# Nanobody design against Ir-CPI

The target was Ir-CPI, a Kunitz-type anticoagulant protein from Ixodes ricinus.

Target sequence: ANHKGRGRPAKCKLPPDDGPCRARIPSYYFDRKTKTCKEFMYGGCEGNENNFENITTCQEECRAKKV

Starting nanobody, numbered sequentially along the chain: QVQLVESGGGLVQPGGSLRLSCAASGFTISSESIRFVGWFRQAPGQGLEAVAAILVRTGSIYYADSVKGRFTISRDNSKNTLYLQMNSLRAEDTAVYYCAARDRARGSGRSSALYWGQGTLVTVSS

None of these binders was made or tested, and all structures and binding effects are predictions.

## CDR1 and CDR2

F36D, in the binder's CDR1, ranked lower than the starting design. It replaced a large aromatic side chain with a small, negatively charged one. Neither design could be placed reliably on the target, so no contact explained the drop. F36 was kept.

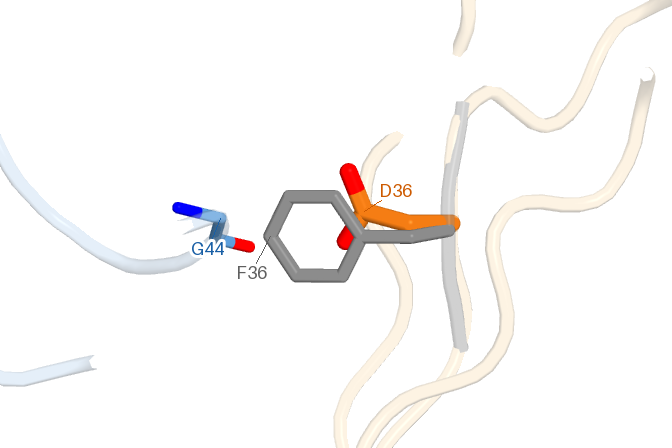
F36D near target G44, with the old binder laid onto the new pose, the old side chain in gray, the new one in orange and the target in blue. In every panel, a dashed line is a polar contact in that particular model; the text goes by what most predictions agree on, which may be fewer bonds.

Y62Q, in CDR2, ranked about level with the starting design. Glutamine gave up the aromatic ring while remaining able to form hydrogen bonds. The binding geometry was still uncertain, so the tie said little about what this position needed, and Y62 stayed.

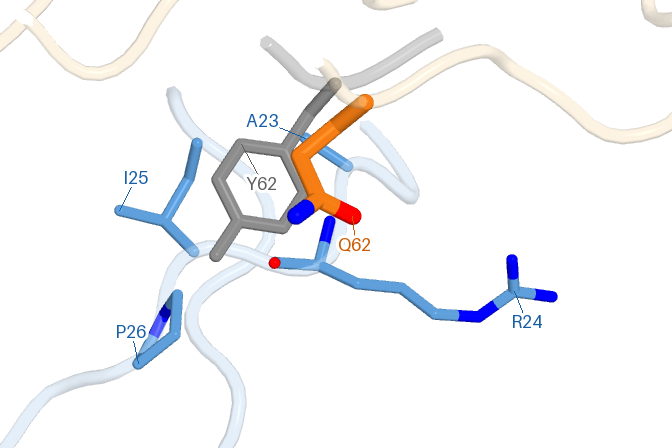
Y62Q beside target A23, R24, I25 and P26.

T28S, in CDR1, left the ranking essentially unchanged. It removed a methyl group and preserved the hydroxyl. Again no dependable complex emerged, and the starting sequence remained the best design so far.

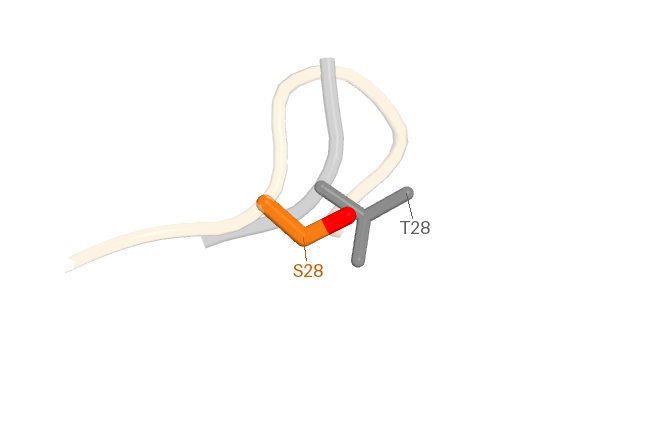
T28S, with no target residue near enough to be drawn.

## CDR3 and its neighbouring loops

L55F+S108T+S111N+S112A was disfavored by the calculation. It put an aromatic ring into CDR2 and replaced three CDR3 serines, enlarging two and taking the hydroxyl from the third. With no trustworthy pose before or after, the loss could not be traced to a contact or to any single change. None was retained.

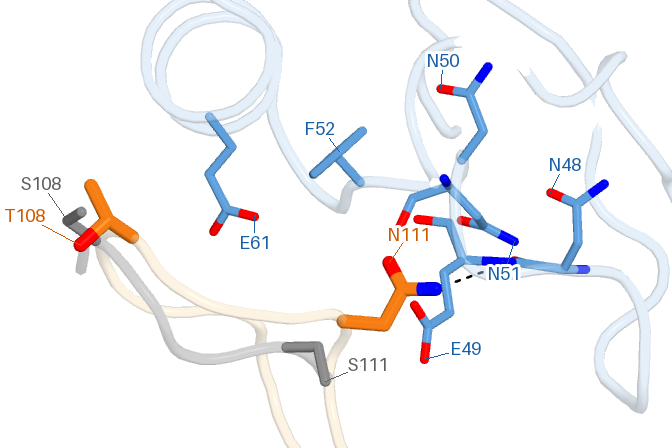
S111N and S108T with target N48 through F52 and E61, the old binder superimposed on the new pose.

L114Q, near the end of CDR3, was predicted to bind far better. The nanobody now took up a well-defined position on the target, with Q114 hydrogen bonding to the backbone of target G44. Leucine's side chain cannot make such a bond, whereas glutamine carries an amide on a flexible arm, and glycine leaves its backbone unusually accessible. This bond plausibly helped to fix the binder's orientation. The gain belonged to this change alone, and the variant became the best design so far.

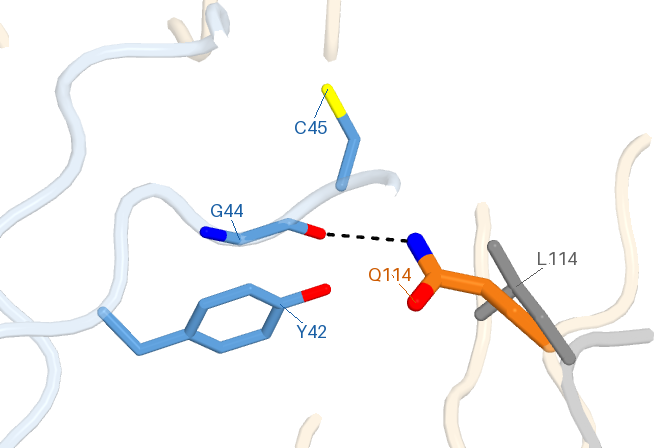
L114Q next to target Y42, G44 and C45.

E32S+L55F+T58S+A105S, spread across all three CDRs, ranked far lower than the L114Q design. Binder L55 had rested against target I25, while E32, T58 and A105 had made no lasting contact. Afterwards the complex could no longer be modelled with confidence. Altered packing or a shift in loop shape could have been responsible, but the four effects could not be separated. The variant was dropped.

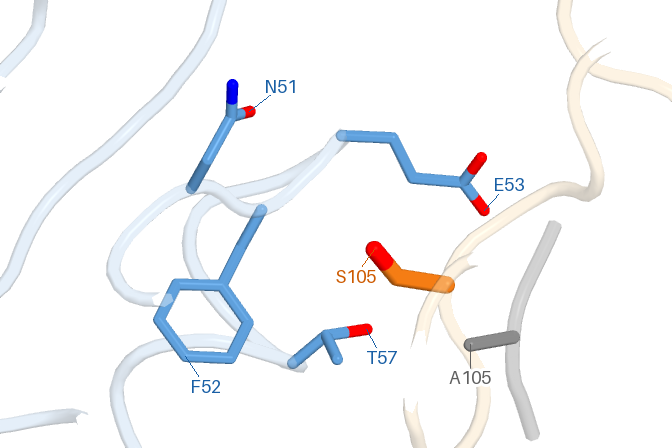
A105S with target N51, F52, E53 and T57.

With R102M, in CDR3, the modelled interaction got weaker. Arginine had both lain against target Y42 and hydrogen bonded to it, and methionine preserved only the packing. The binder's framework residues L48 and W116 also lost their contact with target C45, although the backbone of binder S111 gained a hydrogen bond to target E49. A long nonpolar chain therefore seemed insufficient here, perhaps because arginine's polar tip also helped to hold the framework against the target. R102 was retained.

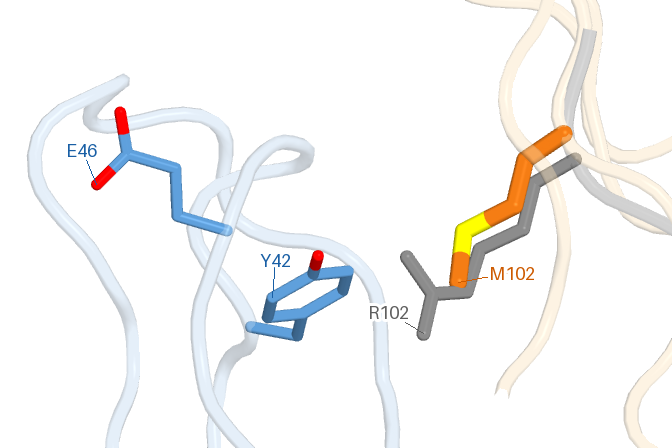
R102M beside target Y42 and E46.

## The target surface around E53, G44 and Y42

R35Y+G109Q+R110D was strongly disfavored. In CDR1, R35 had hydrogen bonded to target S27 and N51 and leaned on E53. In CDR3, G109 had only grazed target K11 and E61, and R110 had grazed K11. The variant had no reliable pose. Losing R35 was a likely cause, since tyrosine cannot reproduce arginine's spread of hydrogen bond donors or its positive charge beside a glutamate. Removing a flexible glycine and reversing a charge in CDR3 may also have mattered. The L114Q design stood.

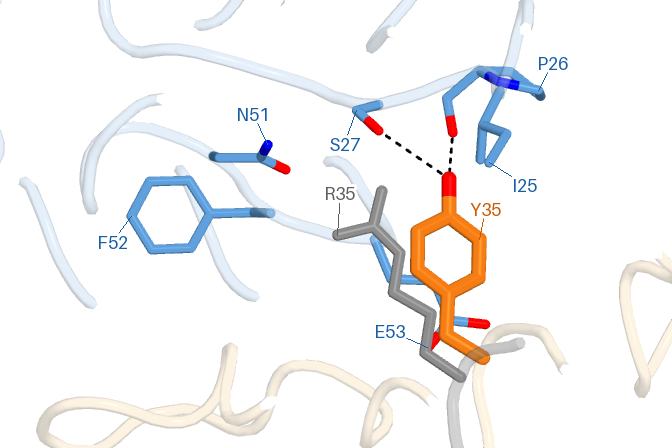
R35Y among target I25, P26, S27, N51, F52 and E53.

S108R+G109I+Q114I, all in CDR3, was predicted to bind far worse. S108 had lightly touched target E61, and G109 both K11 and E61, while Q114 had supplied the bond to the G44 backbone. With the changes, the binder's placement became uncertain. Isoleucine, like the original leucine, has no polar side-chain group, so the result fitted a need for hydrogen bonding at 114. The added bulk at 108 and 109 could have contributed too, and all three changes were discarded.

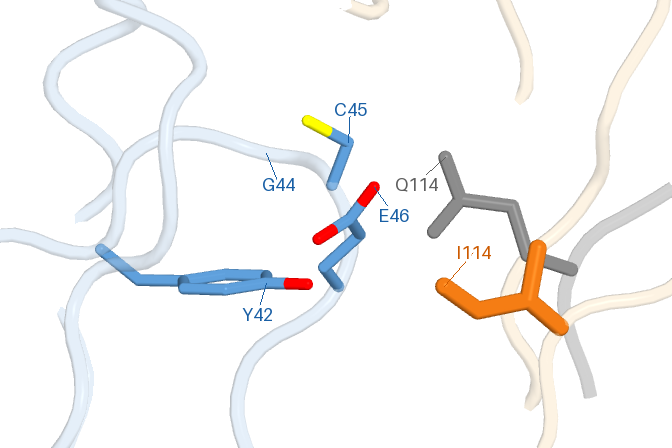
Q114I with target Y42, G44, C45 and E46.

R57H+Y62L+S112V ranked far below the best design so far. In CDR2, R57 had formed a salt bridge with target E53, and Y62 had hydrogen bonded to the backbone of target R22 while covering A23. In CDR3, the S112 backbone had bonded to target E49. No credible complex remained. Histidine is shorter than arginine and mostly neutral, leucine lacks tyrosine's hydroxyl, and branched valine can restrict a loop's backbone, so any of the three could have hurt. None was carried forward.

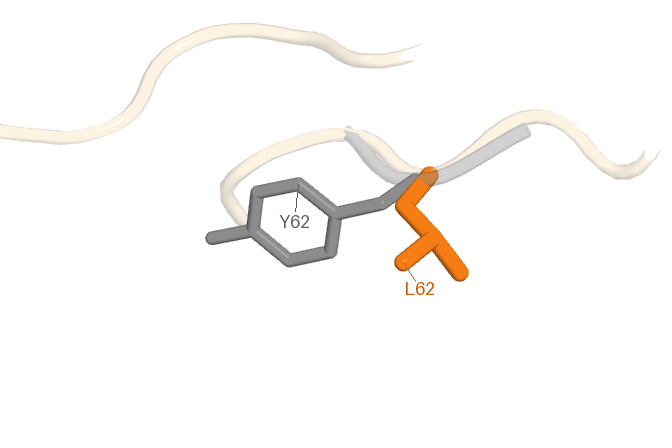
Y62L, with the old binder overlaid on the new pose and no target residue close enough to show.

R102V+G107N+S111R, in CDR3, made the modelled interaction much weaker. Valine lost arginine's hydrogen bond and packing with target Y42 and merely brushed G44. Binder Q114 gave up its bond to G44, instead bonding to Y42 and the E46 backbone and resting on C45, while binder L48 came away from C45.

The other two positions gained contacts. Where G107 had scarcely reached target E61, N107 packed against it and bonded to it through the binder backbone. R111 kept serine's packing with target E49 and added a similar bond. These gains apparently did not compensate for the disturbance around Y42 and G44, a reading consistent with R102M. The variant was set aside.

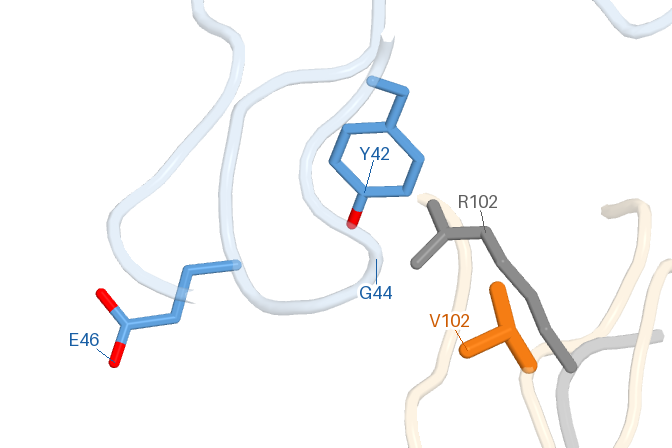
R102V near target Y42, G44 and E46.

## The loops facing target K11, I25, E49 and E61

E32S+D103R+A105S+A113K, with one change in CDR1 and three in CDR3, ranked slightly higher. None of the old residues had held a steady contact, and among the new ones only S105 reached the target, just touching E61. Nearby, the backbone of binder G107 gained a hydrogen bond to target K11.

Removing two acidic residues and adding two basic ones may have suited a site containing target E46, E49, E53 and E61, or CDR3 may simply have settled differently. The small gain could not be assigned to one change. All four joined L114Q in the best design so far.

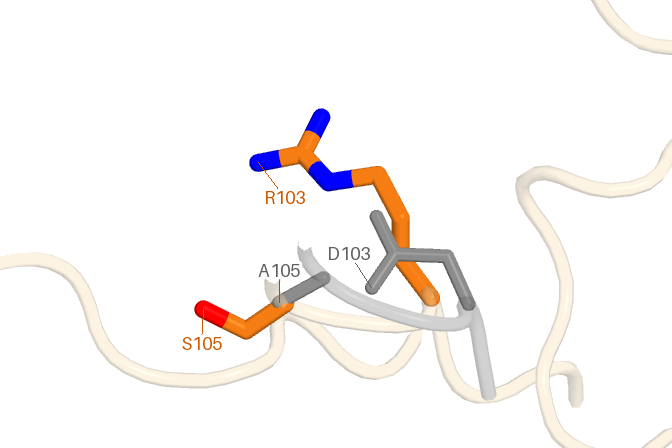
A105S and D103R, with no target residue within drawing range.

L55Y+S111P+Q114M was heavily disfavored against this new design. Before the changes, L55 in CDR2 had packed against target I25, and in CDR3, S111 had lain against E49 and Q114 had bonded to the G44 backbone. Afterwards the pose was unresolved. Methionine is about as long as glutamine but lacks its amide, which again suggested that hydrogen bonding mattered at 114. Proline's constraint on the loop and tyrosine's hydroxyl beside the nonpolar I25 were other possible costs. The changes were not kept.

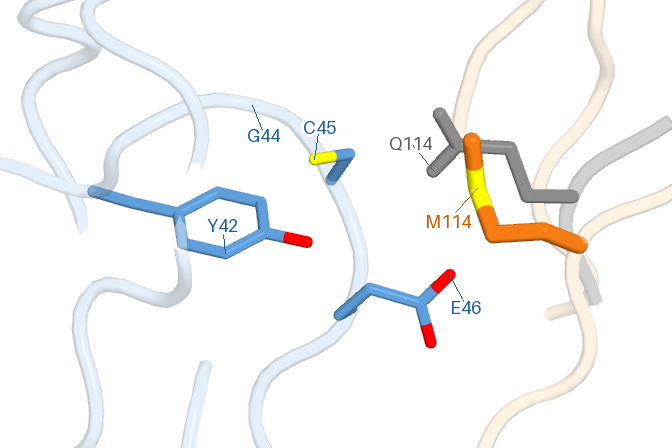
Q114M alongside target Y42, G44, C45 and E46.

R106S+G107D+S111Y, in CDR3, was predicted to bind worse. S106 lost arginine's faint contact with target E61. The G107 backbone had hydrogen bonded to target K11 and E61, whereas D107 made no stable contact. Y111 packed against target E49, as serine had. The clearest loss was thus at 107, where aspartate may have restricted the backbone or been repelled by E61, although that change was not tried alone. The best design so far was unchanged.

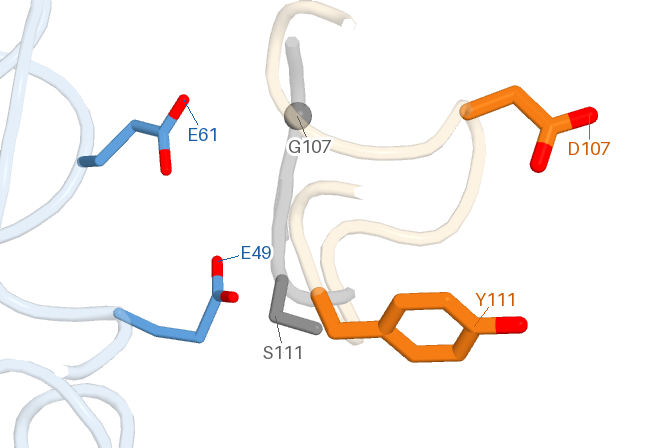
S111Y and G107D with target E49 and E61.

T28S+L55F+I61T was favored by the calculation and was adopted. In CDR2, F55 packed against target I25 as leucine had, offering a broader nonpolar face. Binder positions 28, in CDR1, and 61, in CDR2, had no persistent target contact before or after. New hydrogen bonds appeared in CDR3, from R102 to the backbone of target E46, from R104 to T57, and from S105 to the E49 backbone. Binder F36 lost its packing with I25, and binder K68 was no longer close to the similarly charged target R24.

These scattered effects suggested a small reseating of the whole binder. L55F could not be given the credit, since it was never tried alone and had also appeared in two lower-ranking variants. T28S alone had been neutral in the starting design.

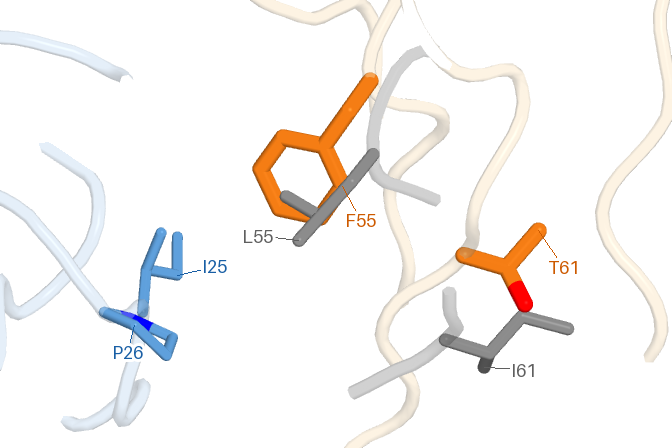
L55F and I61T with target I25 and P26.

## The whole interface

The best design overall carried T28S+E32S+L55F+I61T+D103R+A105S+A113K+L114Q. It was predicted to bind far better than the start, and its interface was modelled with confidence.

Final sequence: QVQLVESGGGLVQPGGSLRLSCAASGFSISSSSIRFVGWFRQAPGQGLEAVAAIFVRTGSTYYADSVKGRFTISRDNSKNTLYLQMNSLRAEDTAVYYCAARRRSRGSGRSSKQYWGQGTLVTVSS

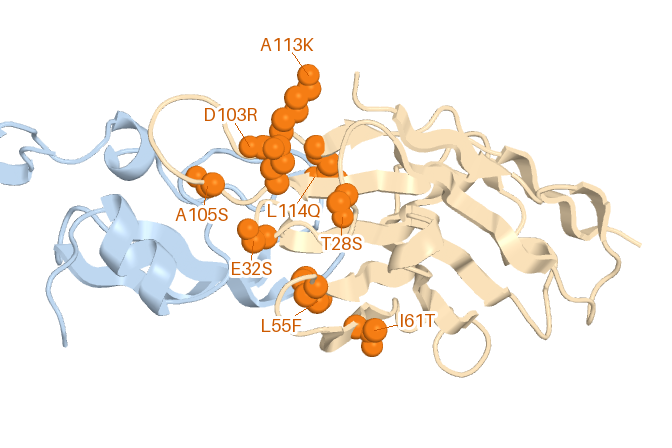
The final complex, with the target in pale blue, the binder in pale orange and the side chains that differ from the start as orange spheres.

The predictions most clearly favored long, hydrogen-bonding side chains at two binder positions, each examined by a single change: glutamine at 114, reaching the backbone of target G44, and arginine at 102, engaging Y42 and the E46 backbone. Nonpolar and aromatic residues supplied the surrounding packing. Binder F55 met target I25, Y62 and A50 met A23, and F36 met G44. In the framework, F40 covered target C21 and G44, L48 met C21, and W116 met C45, though framework positions were never varied.

On the polar side, where the evidence came from combined changes and the final model, the favored design paired arginines with small loop residues. Binder R35 bonded to target S27 and N51, and R104 formed a salt bridge with E53 and a hydrogen bond to T57. Serines at 105, 111 and 112 bonded to target E49, with S105 also reaching K11, while G107 presented its backbone to K11 and E61.

The calculations argued against nonpolar residues at binder positions 102 and 114 and, in the starting design, aspartate at 36. Less directly, they disfavored tyrosine at 35 and replacing the glycine at 107. Extra contacts along CDR3 did not rescue predicted binding when the bonds from R102 to Y42 and from Q114 to G44 were lost.